The target is MIF4G domain-containing protein B-like, from Clupeocephala.

Target sequence: MRLHSVQNCSELFEHLTVSFELSNVIVDQSLKDQIFSREAGRICYTIIQAEAKQTNGNVFRRNLLNRLQQKFKAREETRKRSTQEWVCLVSFICNIFDYLKVKNCLLF

Starting binder sequence: MIKRLAKYIEKFEEAKEELEKMAKKLEESGGSEEDAEDIALIRIFLGVGDELKLVYKYLKEKEEEEEEEEE

In silico complex, binder last:
């Protein structure tokens, strides 16, 4: 009987999907809303720590990092298109840095 | 906003040497996927320190323009 394996795969897929979507939403919202962005460092840290307690729990962390790299690489294009988004991007990364450094754990 | 960014500029300048040391240590010991992710994050923080100075300059110039218009 493979029901346990099918349930585990389905549950893993749902978890990976939720973690992936959550990181996208947090990044997108942080680039739109500076008030939300100020809390984003704590929110990201909390999710990363909760995810780390799970077996193979790094999907949120990896997608967050990938999105930060994509957005930072495109920063000059963003500045030309939307200075508001450019300022929010830099502020968001600062908020992440500040919270991760304050917790005396610079890295994931 | 502007004062908050100025404090971050100080924080990144104070952390720069430590961040560079951490990146070098991970690169020298490295090969693991986790090390590569940590290196990437450190590189983002180092790069953002420079970008932050550009954002700060922009906001200062915008603030000065708004004051002139109000006069």
């Amino acid at each position: 009987m493979r029901l346990h394996s099918v349930q585990n795969c389905s549950e893993l897929f749902e978890h990976l999907t939720v973690s992936f979507e959550l990181s996208n939403v947090i990044v997108d919202q942080s680039l739109k809303d500076q008030i939300f962005s100020r809390e984003a460092g704590r929110i990201c840290y909390t999710i990363i720590q909760a995810e780390a307690k799970q077996t193979n729990g790094n999907v949120f962390r990896r997608n967050l990092l990938n999105r930060l790299q994509q957005k930072f690489k495109a920063r000059e294009e963003t500045r030309k298109r939307s200075t508001q988004e450019w300022v929010c991007l830099v502020s968001f990364i600062c908020n992440i840095f500040d919270y991760l450094k304050v917790k005396n754990c610079l890295l994931f | 906003m502007i004062k908050r960014l100025a404090k971050y500029i100080e924080k990144f300048e104070e952390a720069k040497e430590e961040l560079e040391k951490m990146a070098k240590k991970l690169e020298e010991s490295g090969g693991s996927e986790e090390d590569a992710e940590d290196i990437a994050l450190i590189r983002i923080f180092l790069g953002v320190g420079d970008e932050l100075k550009l954002v700060y300059k922009y906001l200062k110039e915008k603030e000065e323009e708004e004051e002139e218009e109000e006069e």

Every structure and effect described here was computed by a predictive model, not measured.

The first candidate changed the binder's M to Y at position 22 and Y to L at position 58. M22 had rested against target L107, while Y58 had hydrogen-bonded to target T83 and lain against W86. It ranked far lower than the starting design, which remained the reference. No reliable binding mode emerged, so neither the lost hydroxyl at 58 nor the added ring at 22 could be singled out.

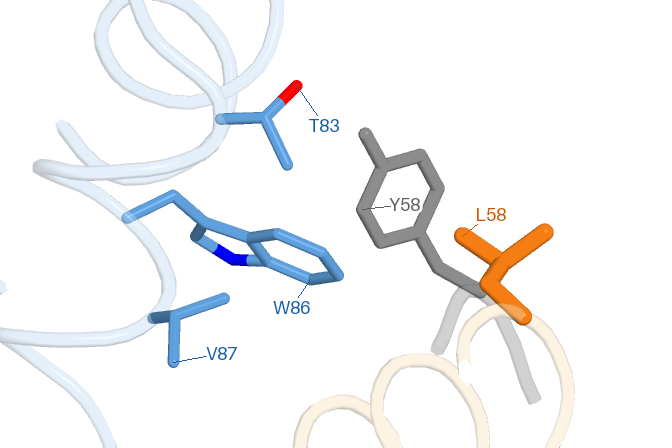
Y to L at position 58 near target T83, W86 and V87, with the old side chain gray, the new one orange and target residues blue. The close-ups each come from a single predicted structure, whose polar contacts are dashed; the description keeps to bonds found in a majority of the models.

Next came L to N at position 19 and V to I at position 48. L19 had only grazed target F97, and V48 had sat against F72 and I93. The pair ranked higher and was carried forward as the new reference. N19 hydrogen-bonded to the backbone of target L107, I48 kept valine's partners, and binder Y8 and K11 gained contact with target F108. The amide may have secured that loop while the extra carbon at 48 filled hydrophobic space, though the two effects were not separated.

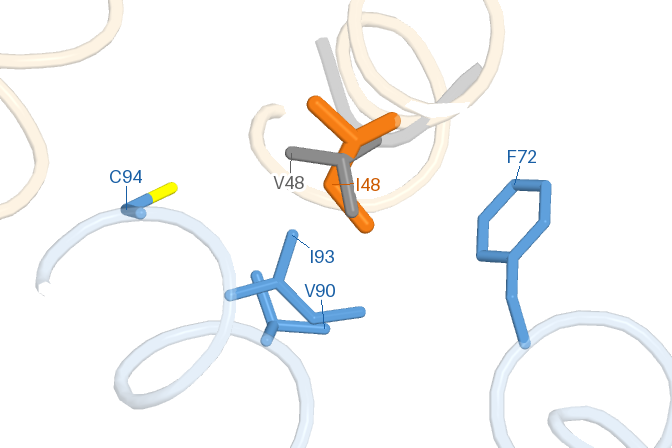
V to I at position 48, with target F72, V90, I93 and C94.

The third candidate carried K to W at position 11 and A to V at position 40. K11 had formed a salt bridge with target D98 and touched F108; A40 had scarcely reached Q69. This one ranked lower. W11 lay against target F97, D98 and K101, and V40 met L65 and Q69. The new contacts perhaps could not offset the lost charge pair and a looser hold on target F108.

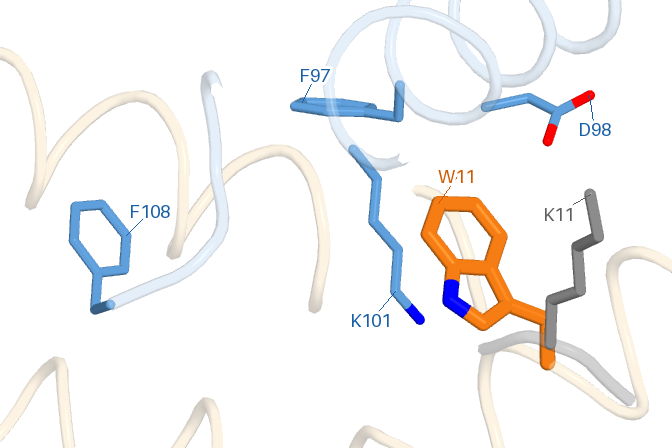
K to W at position 11, with target F97, D98, K101 and F108.

K to M at position 11 was then paired with E to D at position 37. K11 had bridged to target D98, and E37 to both R61 and R62 while touching L65. A lower ranking followed. The binder shifted, M11 touched target D98 without a charge to offer, and D37 kept R62 but lost R61. Aspartate, one carbon shorter, may have been unable to span both arginines.

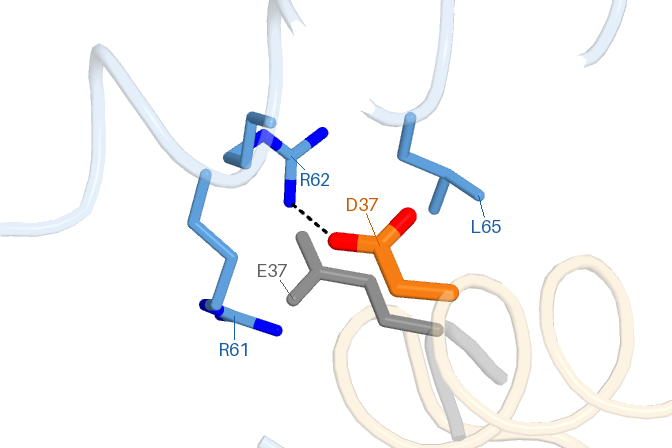
E to D at position 37, with target R61, R62 and L65.

Another candidate introduced Y to N at position 8 and I to Q at position 48. Y8 had touched target C94, D98 and F108 and hydrogen-bonded to N95 and D98, while I48 had contacted F72 and I93. The result ranked far below the reference. N8 retained only target C94, and Q48 kept its neighbors. Losing the ring and placing an amide on a hydrophobic surface were both plausible costs.

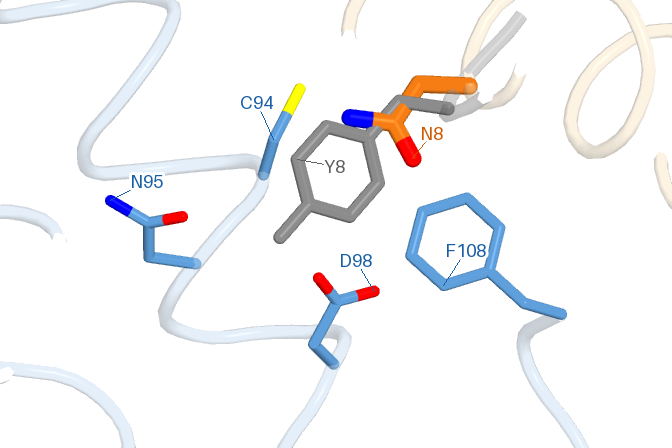
Y to N at position 8, with target C94, N95, D98 and F108.

E to R at position 37 came with L to K at position 59. E37 had paired with target R61 and R62, and L59 had leaned on V87. Together they ranked far lower. K59 still touched the valine, but R37 put a positive charge beside two target arginines, probably turning attraction into repulsion.

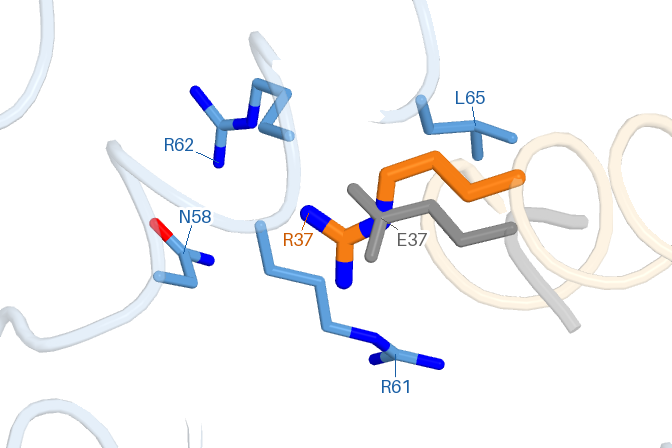
E to R at position 37, with target N58, R61, R62 and L65.

Two neighboring mutations followed, E to F at position 33 and E to L at position 34. These glutamates had formed salt bridges with target R62 and K103, respectively. The candidate ranked much lower. Neither replacement found a lasting partner, and binder N19 lost its hydrogen bond to the target. Hydrophobic side chains seemed poorly suited to these basic surroundings.

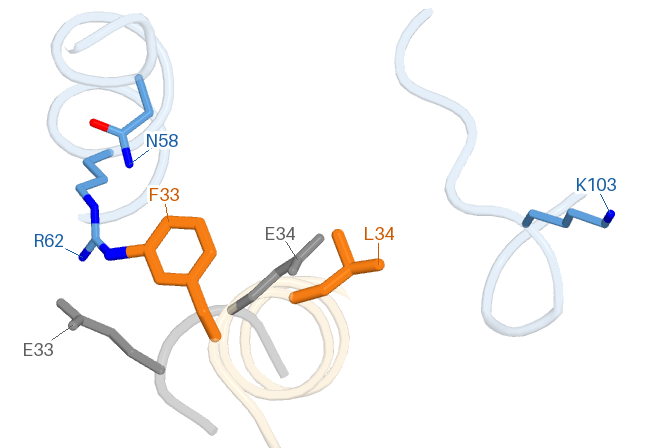
E to F at position 33 and E to L at position 34, with target N58, R62 and K103.

The next pair was Y to H at position 8 and E to Q at position 37. Y8 had hydrogen-bonded to target N95 and D98, and E37 had bridged R61 and R62. Its ranking fell far below the reference. H8 kept target C94 and D98 but lost N95 and F108, while Q37 made a hydrogen bond to R61 in place of two salt bridges. Similar shapes apparently could not replace tyrosine's reach and glutamate's charge.

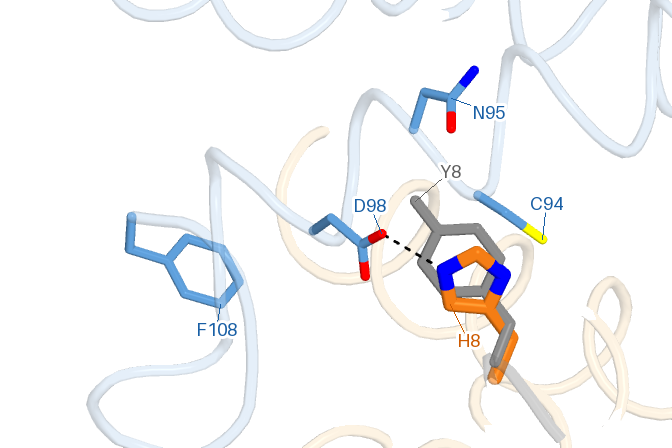
Y to H at position 8, with target C94, N95, D98 and F108.

M to L at position 1 was combined with Y to H at position 58. M1 had contacted target Q34 and S91, and Y58 had rested on T83 and W86. This candidate ranked far lower. L1 only brushed the target, and H58 kept tyrosine's partners. Contacts with target F108 and the L107 backbone also vanished, but the local changes did not readily explain so large a drop.

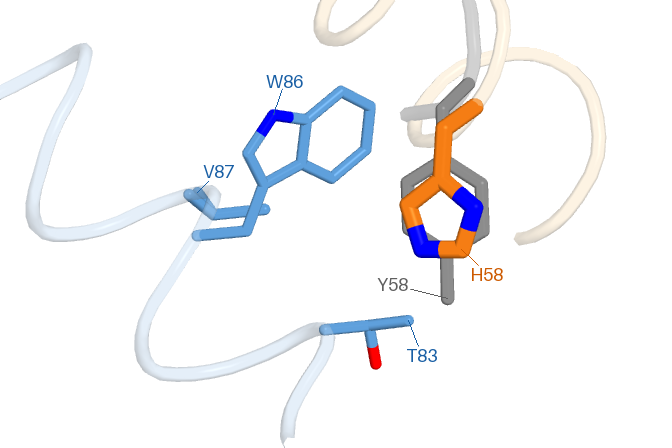
Y to H at position 58, with target T83, W86 and V87.

The tenth candidate made E to S at position 51 and V to F at position 55. E51 had a salt bridge to target R75, a hydrogen bond to W86 and contact with V90; V55 had nestled against W86, V87 and V90. It ranked far lower, and the model could not place the binder with confidence. Serine was probably too short to replace the polar links, and phenylalanine may have crowded valine's space.

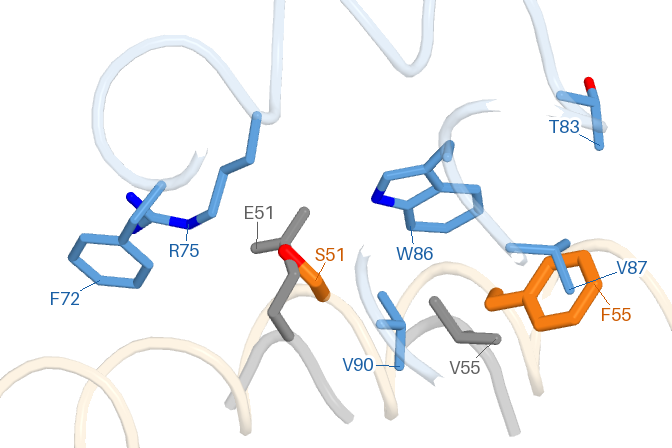
E to S at position 51 and V to F at position 55, with target F72, R75, T83, W86, V87 and V90.

E to Q at position 37 returned, now with F to H at position 45. E37 had engaged the target's arginine pair, and F45 had touched F97, L107 and F108. The combination ranked far beneath the reference. Q37 made only glancing contacts, and H45 kept just target F97. Both the charge pairing and the hydrophobic packing had probably weakened.

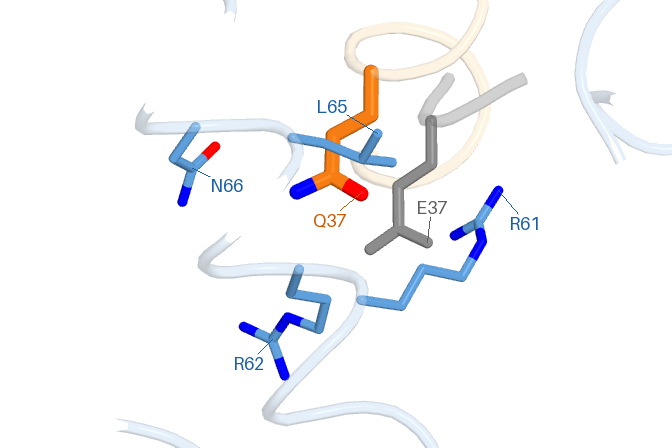
E to Q at position 37, with target R61, R62, L65 and N66.

Then came E to K at position 33 and E to F at position 51, replacing the partners of target R62 and of R75 and W86, respectively. A far lower ranking resulted, with no dependable pose. Lysine could have been repelled by R62, and phenylalanine offered R75 no counter-charge, but these remained inferences from chemistry.

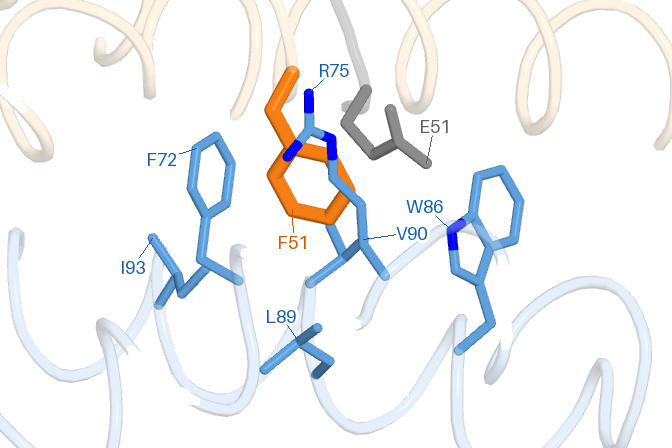
E to F at position 51, with target F72, R75, W86, L89, V90 and I93.

F to H at position 45 was next joined by I to F at position 48. F45 had lain against target F97, L107 and F108, and I48 against F72 and I93. The candidate ranked far lower. Yet H45 kept those partners and hydrogen-bonded to the L107 backbone, while F48 added target V90, C94 and F97. The contacts did not explain the fall; a partly buried polar ring or crowding at 48 might have.

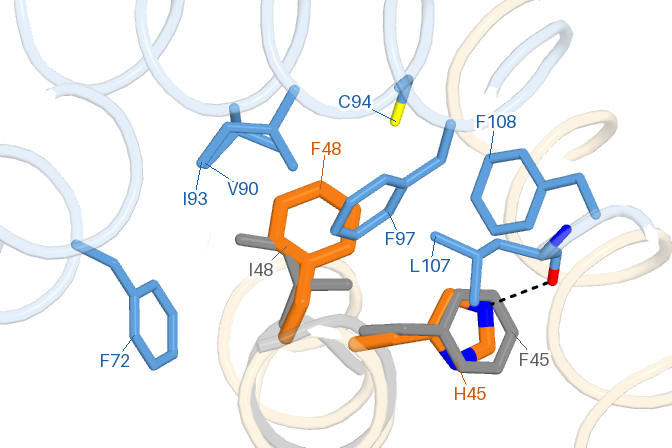
I to F at position 48 and F to H at position 45, with target F72, V90, I93, C94, F97, L107 and F108.

A further candidate combined E to Q at position 37, the partner of target R61 and R62, with F to L at position 45, which had touched F97, L107 and F108. It also ranked far lower. The binder moved, leaving Q37 hydrogen-bonded to target R62 and L45 against L68. Hydrophobicity alone may not have sufficed at 45, although the missing charge at 37 could equally have been responsible.

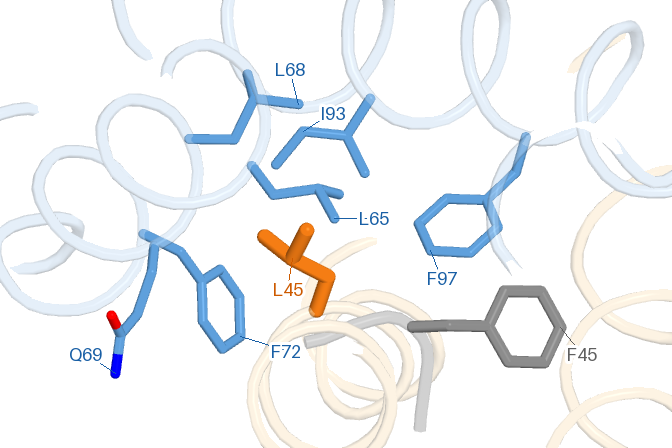
F to L at position 45, with the old binder overlaid on the new pose beside target L65, L68, Q69, F72, I93 and F97.

A to R at position 40 accompanied L to I at position 54. A40 had barely reached target Q69, and L54 had contacted W86. The candidate ranked about level with the reference and was not kept. R40 hydrogen-bonded to target N66, and I54 still met W86. Position 40 evidently had room for a long side chain, though the new bond brought no clear net gain.

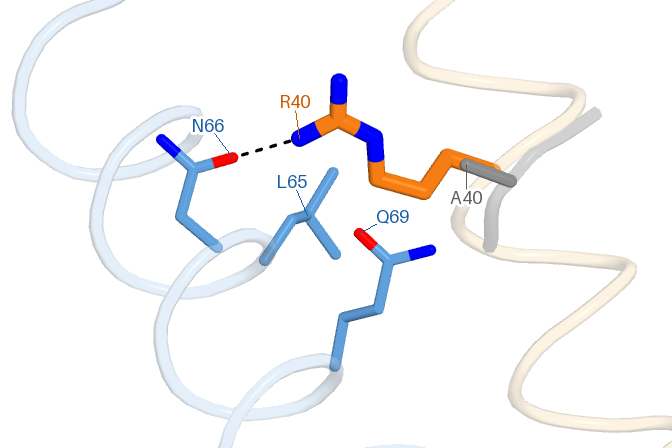
A to R at position 40, with target L65, N66 and Q69.

K to M at position 11 reappeared alongside I to F at position 42. K11 had engaged target D98 and F108, and I42 had touched V102. These mutations ranked far lower. M11 merely skimmed target D98 and K101, F42 had no stable partner, and other binder residues lost their links to L107 and F108. The ring at 42 may have unsettled that loop, compounding the lost salt bridge.

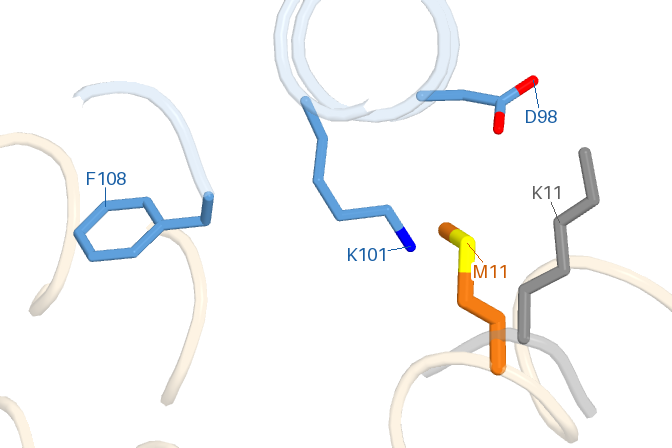
K to M at position 11, with target D98, K101 and F108.

The following candidate had E to H at position 34 and L to I at position 52. E34 had paired with target K103, and L52 had sat against V90 and C94. It ranked far below the reference. I52 preserved both contacts, whereas H34 made no consistent ones, so the lost acid was the likelier cause.

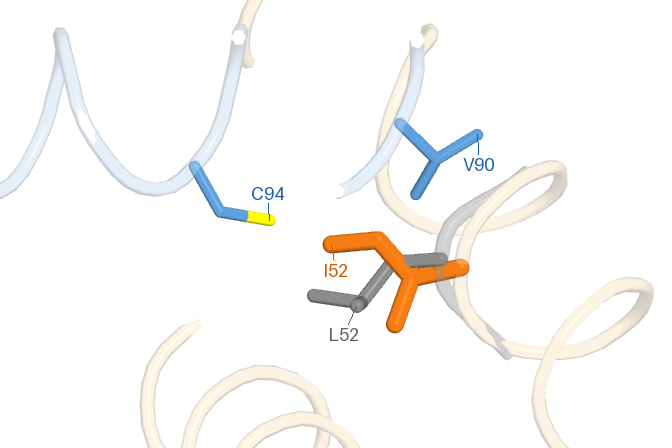
L to I at position 52, with target V90 and C94.

K to N at position 11 and E to Y at position 51 replaced the residues that had bridged to target D98 and R75, respectively. The ranking was far lower, and the binder's placement was uncertain. Removing two charge pairs was a plausible reason, consistent with the earlier mutations at both positions.

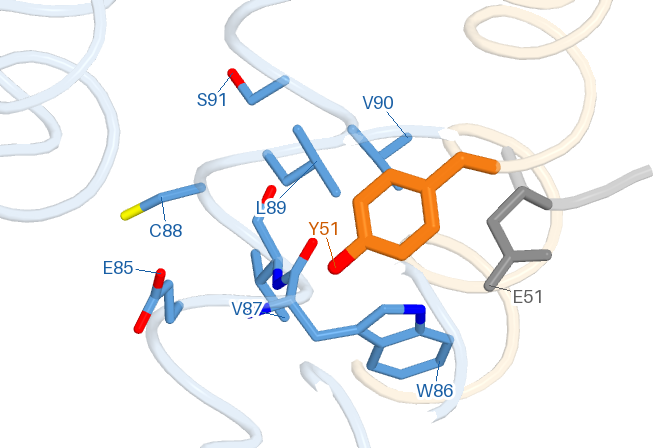
E to Y at position 51, overlaid on the reference pose beside target residues E85 through S91.

Another candidate paired A to I at position 40 with L to I at position 52. A40 had just grazed target Q69, and L52 had contacted V90 and C94. It ranked higher and became the reference. I40 lay against target L65 and Q69, I52 kept leucine's partners, and binder I44 and I48 gained target L68 and F97, respectively. Fuller hydrophobic packing probably helped, though neither mutation was tested alone. The result also suggested that K to W, rather than A to V, had burdened the third candidate.

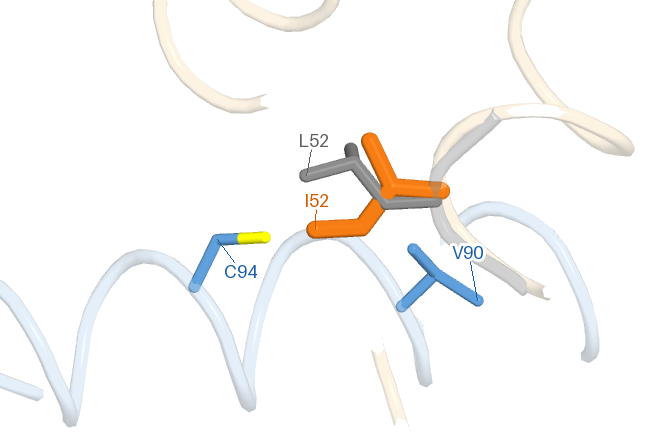
L to I at position 52, beside target V90 and C94.

That candidate was the best overall, ranking above the start with a confidently predicted interface. It carried L to N at position 19, A to I at position 40, V to I at position 48 and L to I at position 52.

Final binder sequence: MIKRLAKYIEKFEEAKEENEKMAKKLEESGGSEEDAEDIILIRIFLGIGDEIKLVYKYLKEKEEEEEEEEE

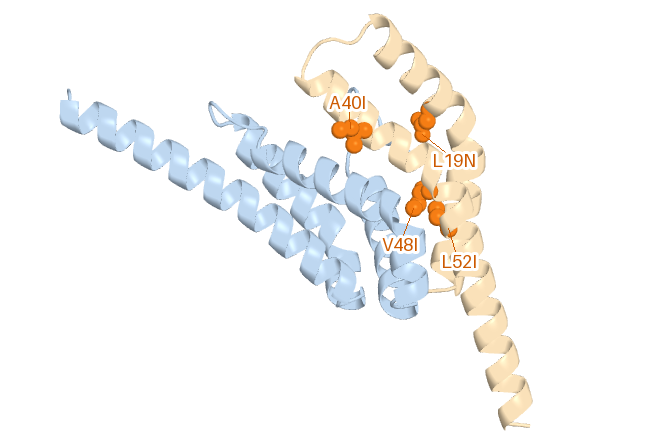
The whole final complex, with the target pale blue, the binder pale orange and side chains that differ from the start as orange spheres.

The predictions favored a hydrophobic face on the binder's second helix, with I40, L41, I44, I48, I52 and V55 covering target L65, L68, F72, V90, I93 and F97. Binder F45 met target F97, L107 and F108, and Y58 lay against T83 and W86. On the first helix, Y8 supplied a ring and hydrogen bonds to target N95 and D98, while N19 held the L107 backbone.

Around this face, the model preferred complementary charges: binder E37 for target R61 and R62, E33 for R62, E51 for R75 and K11 for D98. Acids near target K103 also appeared useful, although D35 and D38 filled that role in the final model in place of E34.

Because mutations came in pairs, these preferences remained inferences. The predictions argued against neutralizing or reversing those charges, shortening E37, replacing the aromatics at 8, 45 and 58, putting an amide at 48, or introducing bulky rings at 42, 48 and 55. They favored modest aliphatic changes and a well-placed hydrogen bond, with the charge pairing left intact.